Student: What surface does this minibinder cover on its target, an arrestin-like N-terminal domain-containing protein from Gammaproteobacteria?

The target sequence is: MAVIYTLTKSPLVKSGGQLYWDIDSPSEQQPLKIVNGRIVLRGWLVAEGEADSHVAVKIDHMTYSFPFNTKRPDVISAILKQPPEKHQKLRCGFDISIPFSTKIIIGLESDGVITWLEGLFFSPA

The 72-residue starting binder is: QSELESQIISIEEMLELLEEEIASLKKQLKKVKNKNSKKARRIRAQIANLEQAFAPLADFLAEKRRELAAQQ

Predicted complex (target, then binder):
């Protein structure tokens, strides 16, 4: 049986200009689903520049790194205002399984340096 | 009110973790022999990014504490 949690998001940087991002799941509008101690982290992230990058996730003292694994042509069209076909940043989405924690920070890792973007805080309802 | 108290605790715990990680990285930086190495630059960048994340979280915590006080 899933424990009910309230999510609070705390942006750590301002979205816009050269950095756009959004976390689609977990969501403030839907109950959190925890399966075998893990949750789905899904979203997208577009930064100006072309360096290879990863999604960084900080949970307690651990930092995990995940590749962008999802094509988001909708993001390329709507956010970058560019044709999505064969776009360099087409694979700007992520849909990954992470260990659950009541406090998580999401970031962008590029060249071994992480820019922290948003804190996700969960409270039992 | 209970939800707000739980949010405050979670944010406080994250700030403590950030402080601990910053302190650990500063210790690691002192052990790096070449202060201009790629490793030293990466550690300094990590410290800077954690310190930059700390301030808005501290502001967010202060906001939540004010909300709690207003409910009491």
């Amino acid at each position: 049986m899933a424990v009910i949690y309230t999510l609070t998001k705390s942006p750590l940087v301002k979205s816009g200009g050269q950095l756009y991002w959004d976390i689609d799941s977990p969501s403030e509008q839907q109950p959190l689903k925890i399966v075998n101690g893990r949750i789905v982290l899904r979203g997208w992230l577009v930064a100006e520049g072309e360096a290879d990058s990863h999604v960084a996730v900080k949970i307690d003292h651990m930092t995990y790194s995940f590749p962008f694994n999802t094509k988001r042509p909708d993001v390329i069209s709507a956010i970058l205002k560019q044709p999505p076909e064969k776009h360099q940043k087409l694979r700007c989405g992520f849909d990954i399984s992470i260990p659950f924690s009541t406090k998580i920070i999401i970031g962008l890792e590029s060249d071994g340096v992480i820019t922290w973007l948003e804190g996700l805080f969960f409270s039992p309802a | 009110q209970s939800e707000l108290e739980s949010q405050i605790i979670s944010i406080e715990e994250m700030l403590e973790l950030l402080e601990e990680e910053i302190a650990s990285l500063k210790k690691q930086l002192k052990k790096v022999k070449n202060k201009n190495s790629k490793k030293a630059r990466r550690i300094r960048a990590q410290i800077a990014n954690l310190e930059q994340a700390f301030a808005p979280l501290a502001d967010f915590l202060a906001e939540k504490r004010r909300e709690l006080a207003a409910q009491q």

Tutor: Its two helices lie across a set of strands and neighboring loops, where nonpolar side chains sit among polar and charged ones. Every structure and binding effect we discuss is computed, not measured.

Student: The first candidate is N49Y, on helix 2. Binder N49 rests against target I114 and hydrogen-bonds to its backbone. How does tyrosine fare?

Tutor: It is predicted to impair binding greatly. No reliable bound arrangement emerges, so its contacts are unknown. The starting binder may depend on that hydrogen bond, or may struggle to accommodate the ring.

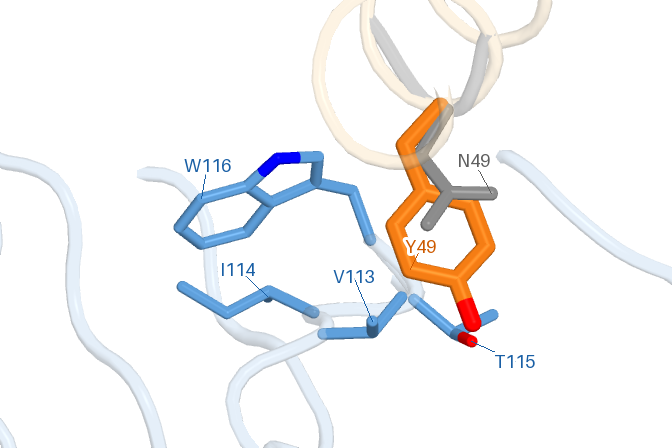
N49Y superimposed on the starting pose near target V113, I114, T115 and W116, with the old side chain gray, the new one orange and target residues blue. Here and below, any dashes link polar atoms that lie close in one sampled model; a bond that most other predictions lack is treated as absent in the text.

Student: What about L57G? Binder L57, on helix 2, lies against target L12 and F121.

Tutor: The modelled interaction gets much weaker, and the binder's placement becomes uncertain. Glycine removes the side chain covering those nonpolar residues and tends to loosen helices, so either effect could be responsible.

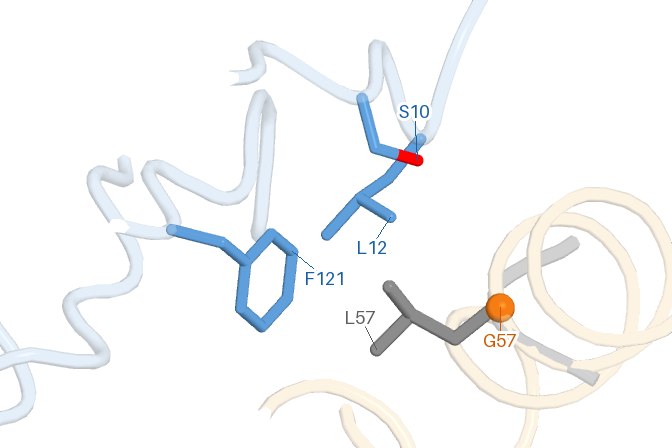
L57G overlaid on the starting pose, with target S10, L12 and F121.

Student: N49L replaces the asparagine at target I114 with something similar in size. What happens?

Tutor: This is expected to be a far weaker binder, again without a dependable pose. Leucine's side chain cannot hydrogen-bond to the target backbone, which may matter in this sequence, though its branched shape could also fit poorly.

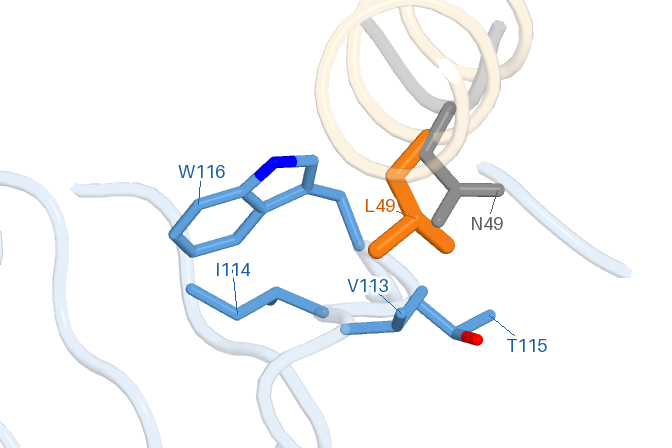
N49L placed on the starting pose beside target V113, I114, T115 and W116.

Student: And N49D, which keeps the shape of the residue facing target I114?

Tutor: It is computed to be strongly unfavorable, with no trustworthy contacts to inspect. Aspartate lacks the amide's hydrogen-bond donor and brings a charge that may be costly against the target backbone. N49 stays.

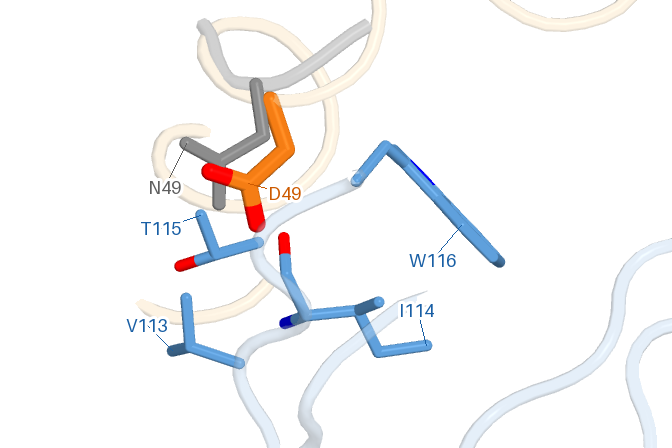
N49D superimposed on the starting pose, with target V113, I114, T115 and W116.

Student: On helix 1, binder E13 lies along target K103 and forms a salt bridge with it. What does E13R do?

Tutor: It is predicted to impair binding severely. The complex is too uncertain to interpret, but placing a positive charge beside lysine probably turns attraction into repulsion. The starting design remains the parent sequence, the best so far and the basis for comparison.

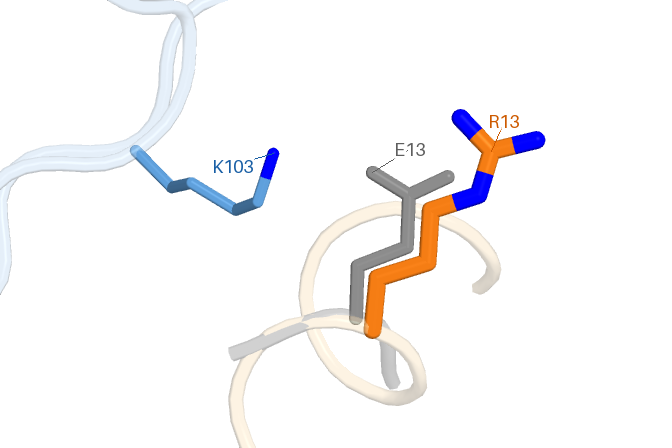
E13R overlaid on the starting pose next to target K103.

Student: Binder E21, also on helix 1, makes a salt bridge with target K58. How does E21D compare?

Tutor: The modelled interaction gets much stronger. D21 keeps the salt bridge and adds a hydrogen bond to target H61. Being one methylene shorter seems to place the carboxylate where it can serve both partners. E21D enters the parent sequence.

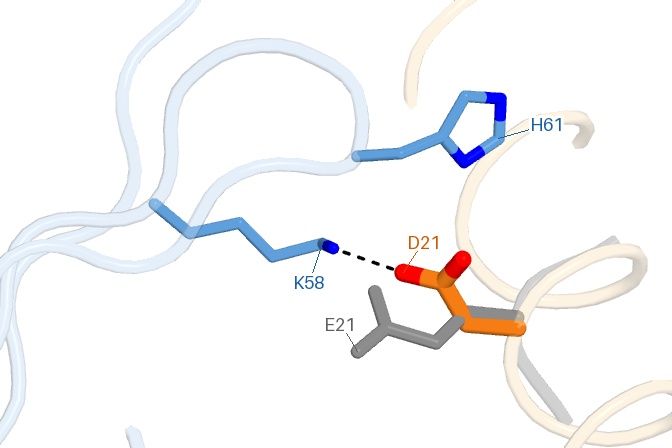
E21D with target K58 and H61.

Student: In that parent sequence, binder A53 on helix 2 only grazes target L12 and W116. What about A53S?

Tutor: That candidate is expected to be a weaker binder, so A53 stays. Serine makes equally little contact. Elsewhere, binder R42 gains a salt bridge with target D111, and binder Q46 a hydrogen bond to the backbone of target I114, so the contacts don't explain the loss. Perhaps a hydroxyl suits these nonpolar neighbors poorly, or serine supports the helix less well.

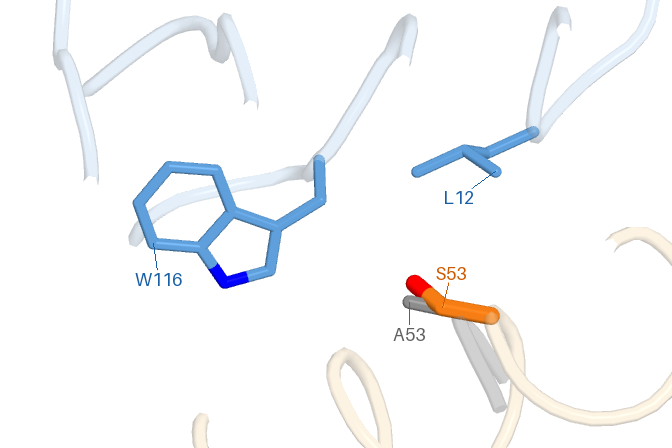
A53S beside target L12 and W116.

Student: Binder Q7, on helix 1, hydrogen-bonds to target T8 and has a backbone hydrogen bond with target S123. What comes of Q7L?

Tutor: It is predicted to improve binding. Leucine trades those bonds for packing against target T8 and F121, and binder S10 now meets F121 too. Covering the aromatic ring is probably worth more than polar bonds that compete with water. Q7L is carried forward with E21D.

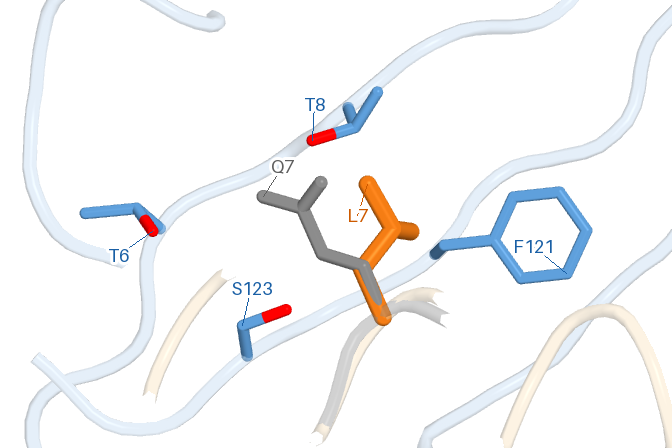
Q7L among target T6, T8, F121 and S123.

Student: Then L7Y changes that same binder leucine, which touches target T8 and F121. What is the result?

Tutor: The modelled interaction is about the same. Tyrosine contacts target T6, L7, T8, F121, F122 and S123, and hydrogen-bonds to T6 and the backbone of the target's own L7. Binder S6 gains packing and a hydrogen bond with target S123, while binder S10 leaves F121. Both leucine and tyrosine cover F121, which may be what counts. The parent sequence keeps leucine.

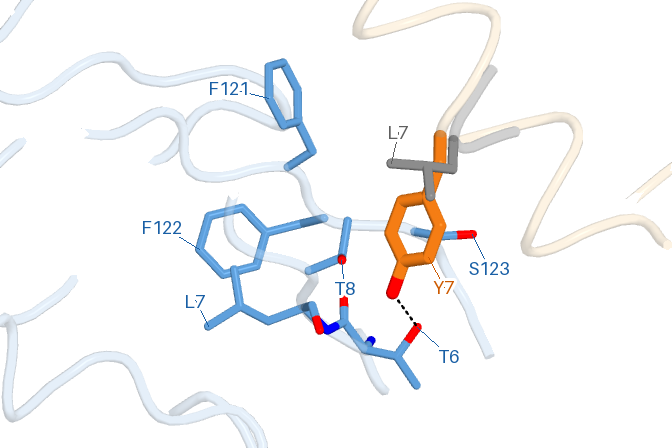
Binder mutation L7Y with target T6, L7, T8, F121, F122 and S123.

Student: Binder F60, on helix 2, sits against target T8 and S10. What about F60D?

Tutor: It is computed to be roughly neutral. Aspartate gives up the ring's packing and hydrogen-bonds to target S10. These small polar target residues plausibly accept either kind of partner. F60 is retained.

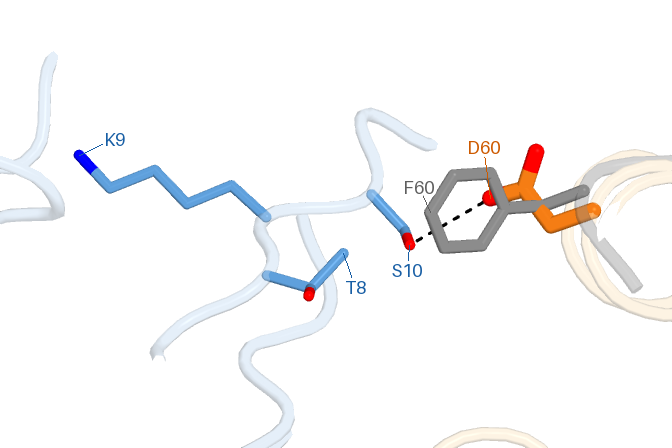
F60D near target T8, K9 and S10.

Student: How does P56A fare? Binder P56 touches target L12 from within helix 2.

Tutor: This is expected to be a stronger binder. Alanine still touches L12, and over on helix 1, binder L18 gains contact with target K58. Proline lacks the backbone NH that a helix uses for hydrogen bonding, so alanine likely allows a more regular helix that seats better. P56A joins the parent sequence.

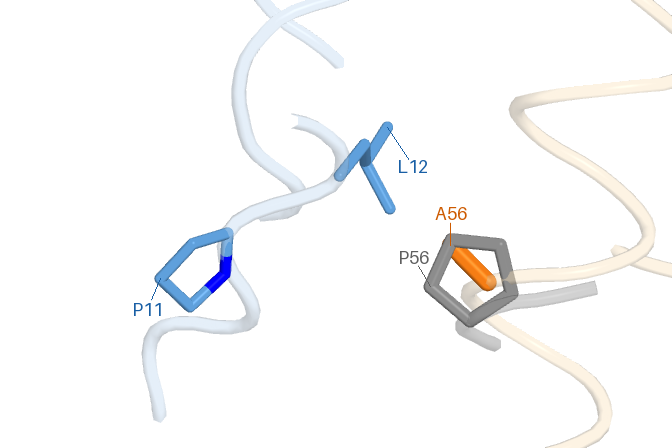
P56A beside target P11 and L12.

Student: Binder S6, on helix 1, just brushes target S123 and P124. What does S6A do?

Tutor: Predicted binding is essentially unchanged. Alanine makes the same marginal contact, suggesting that the hydroxyl contributes little in this parent sequence. S6 stays.

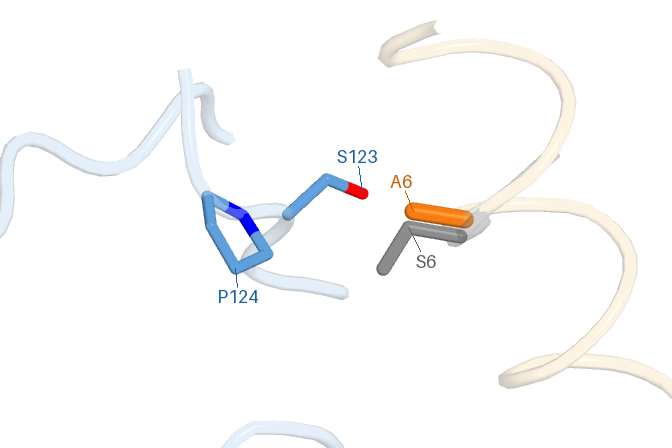
S6A with target S123 and P124.

Student: Near the start of helix 1, binder E3 hydrogen-bonds to target T6 and touches A125. What about E3Y?

Tutor: The mutation is computed to be about neutral and is not kept. Tyrosine leans on T6 instead, so one modest contact at the edge may simply substitute for the old ones.

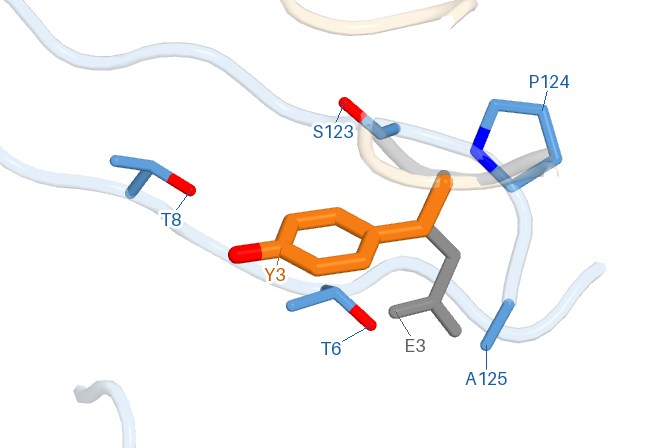
E3Y near target T6, T8, S123, P124 and A125.

Student: Binder E20, on helix 1, rests against target H61 and hydrogen-bonds to it. How does E20W compare?

Tutor: It is expected to bind about as well. Tryptophan stays against H61 without the hydrogen bond, and contact between the rings may make up the difference. The parent sequence keeps E20.

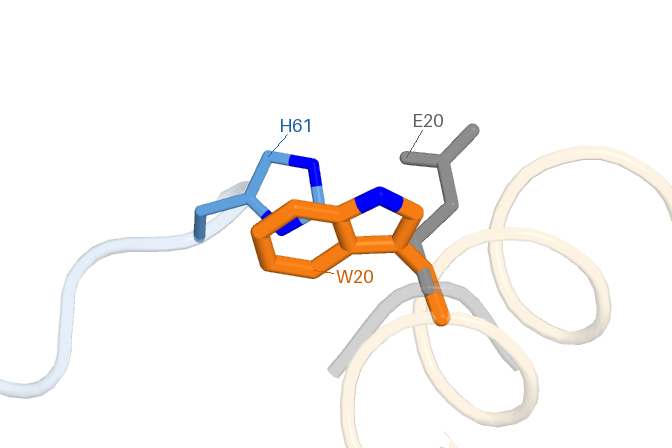
E20W next to target H61.

Student: Binder N49 still touches target I114 and bonds to its backbone. What happens with N49M?

Tutor: The modelled interaction hardly changes, and N49 stays. Methionine lies against target I114 and T115, while binder R42 loses its hydrogen bond to the backbone of target D111 and its contact with V113. So the asparagine's bond is dispensable here. Flexible methionine may fit where tyrosine, leucine and aspartate do not, or the parent sequence may be more forgiving now that it carries E21D+Q7L+P56A. These candidates cannot separate the two explanations.

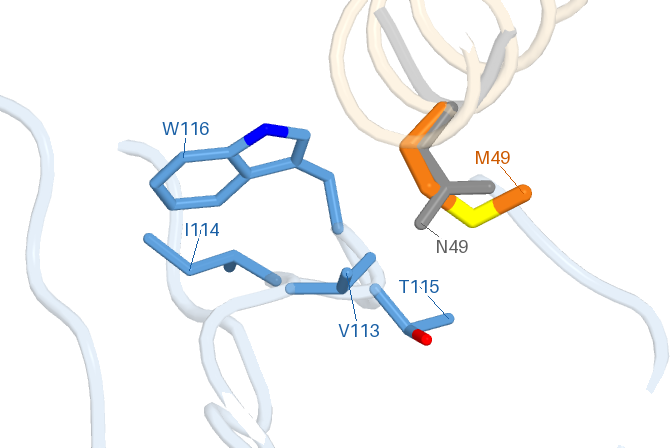
N49M with target V113, I114, T115 and W116.

Student: Binder R42, on helix 2, forms a salt bridge with target D111, bonds to its backbone and touches V113. What about R42W?

Tutor: It is predicted to leave binding much as it is. Tryptophan hydrogen-bonds to the backbone of target G112 instead, and binder Q46 loses contact with target V113. The new bond may compensate, or the arginine's contacts at this loop may be worth little. R42 is retained.

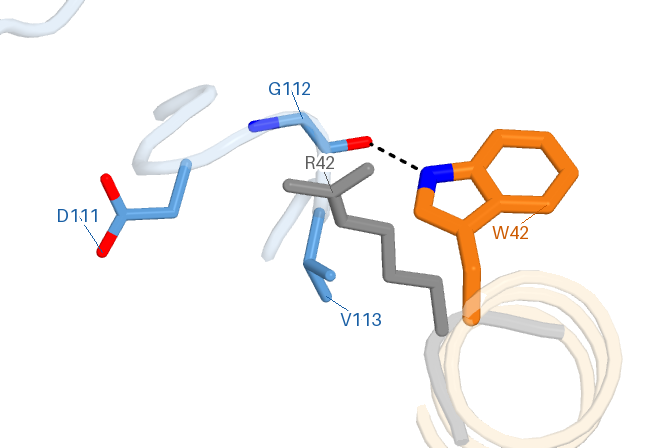
R42W beside target D111, G112 and V113.

Student: E3R reverses the charge of the binder glutamate that meets target T6 and A125. What follows?

Tutor: The computed effect is close to neutral, so E3 stays. Arginine only skims target T6, S123 and P124, while binder M14 gains contact with target F121. Since glutamate, tyrosine and arginine fare alike, this position probably contributes little.

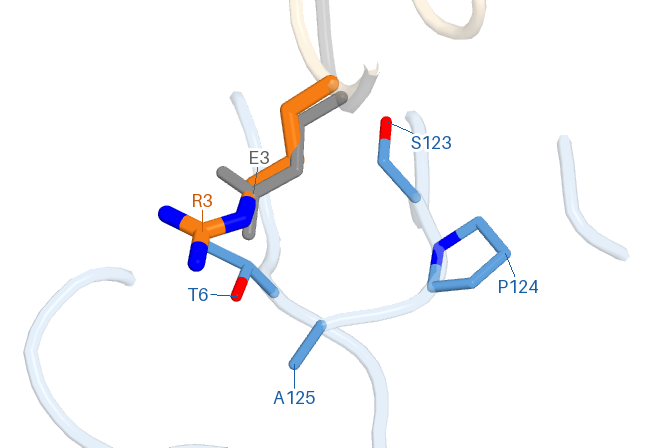
E3R near target T6, S123, P124 and A125.

Student: Which candidate is best overall?

Tutor: The one carrying Q7L+E21D+P56A. It is expected to be a much stronger binder than the starting design, and its interface is predicted with confidence.

Its sequence is: QSELESLIISIEEMLELLEEDIASLKKQLKKVKNKNSKKARRIRAQIANLEQAFAALADFLAEKRRELAAQQ

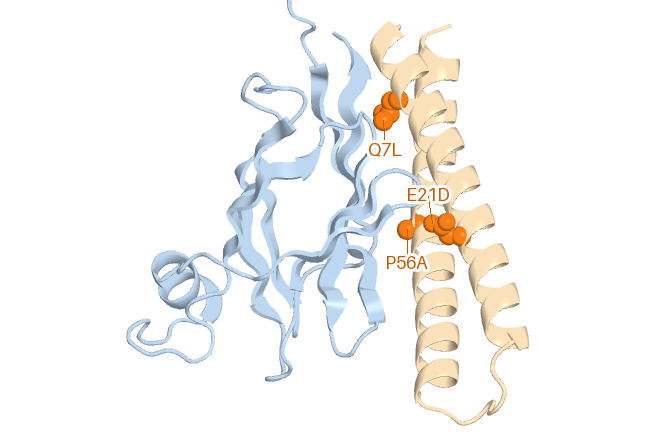
The whole final complex, with the target pale blue, the binder pale orange and the side chains of Q7L+E21D+P56A as orange spheres.

Student: So what does this target want from a binder?

Tutor: The predictions favor nonpolar cover for target F121 and L12, with leucine or tyrosine at binder position 7 and leucine at 57. Binder I11, M14 and L50 add packing on target F121, I105 and W116 respectively, though no mutation tests them. The predictions also favor acidic side chains opposite the target's lysines: glutamate at binder position 13 for K103, and the shorter aspartate at 21 for K58 and nearby H61.

On helix 2, they favor alanine at 53 and 56. Position 49 takes asparagine against the backbone of target I114, with methionine comparable in the best sequence. Binder positions 3, 6, 20, 42 and 60 tolerate the replacements tried, without predicted gain.

The choices to avoid, according to the predictions, are arginine at 13, serine at 53, proline at 56, glycine at 57 and, at least in the starting sequence, tyrosine, leucine or aspartate at 49.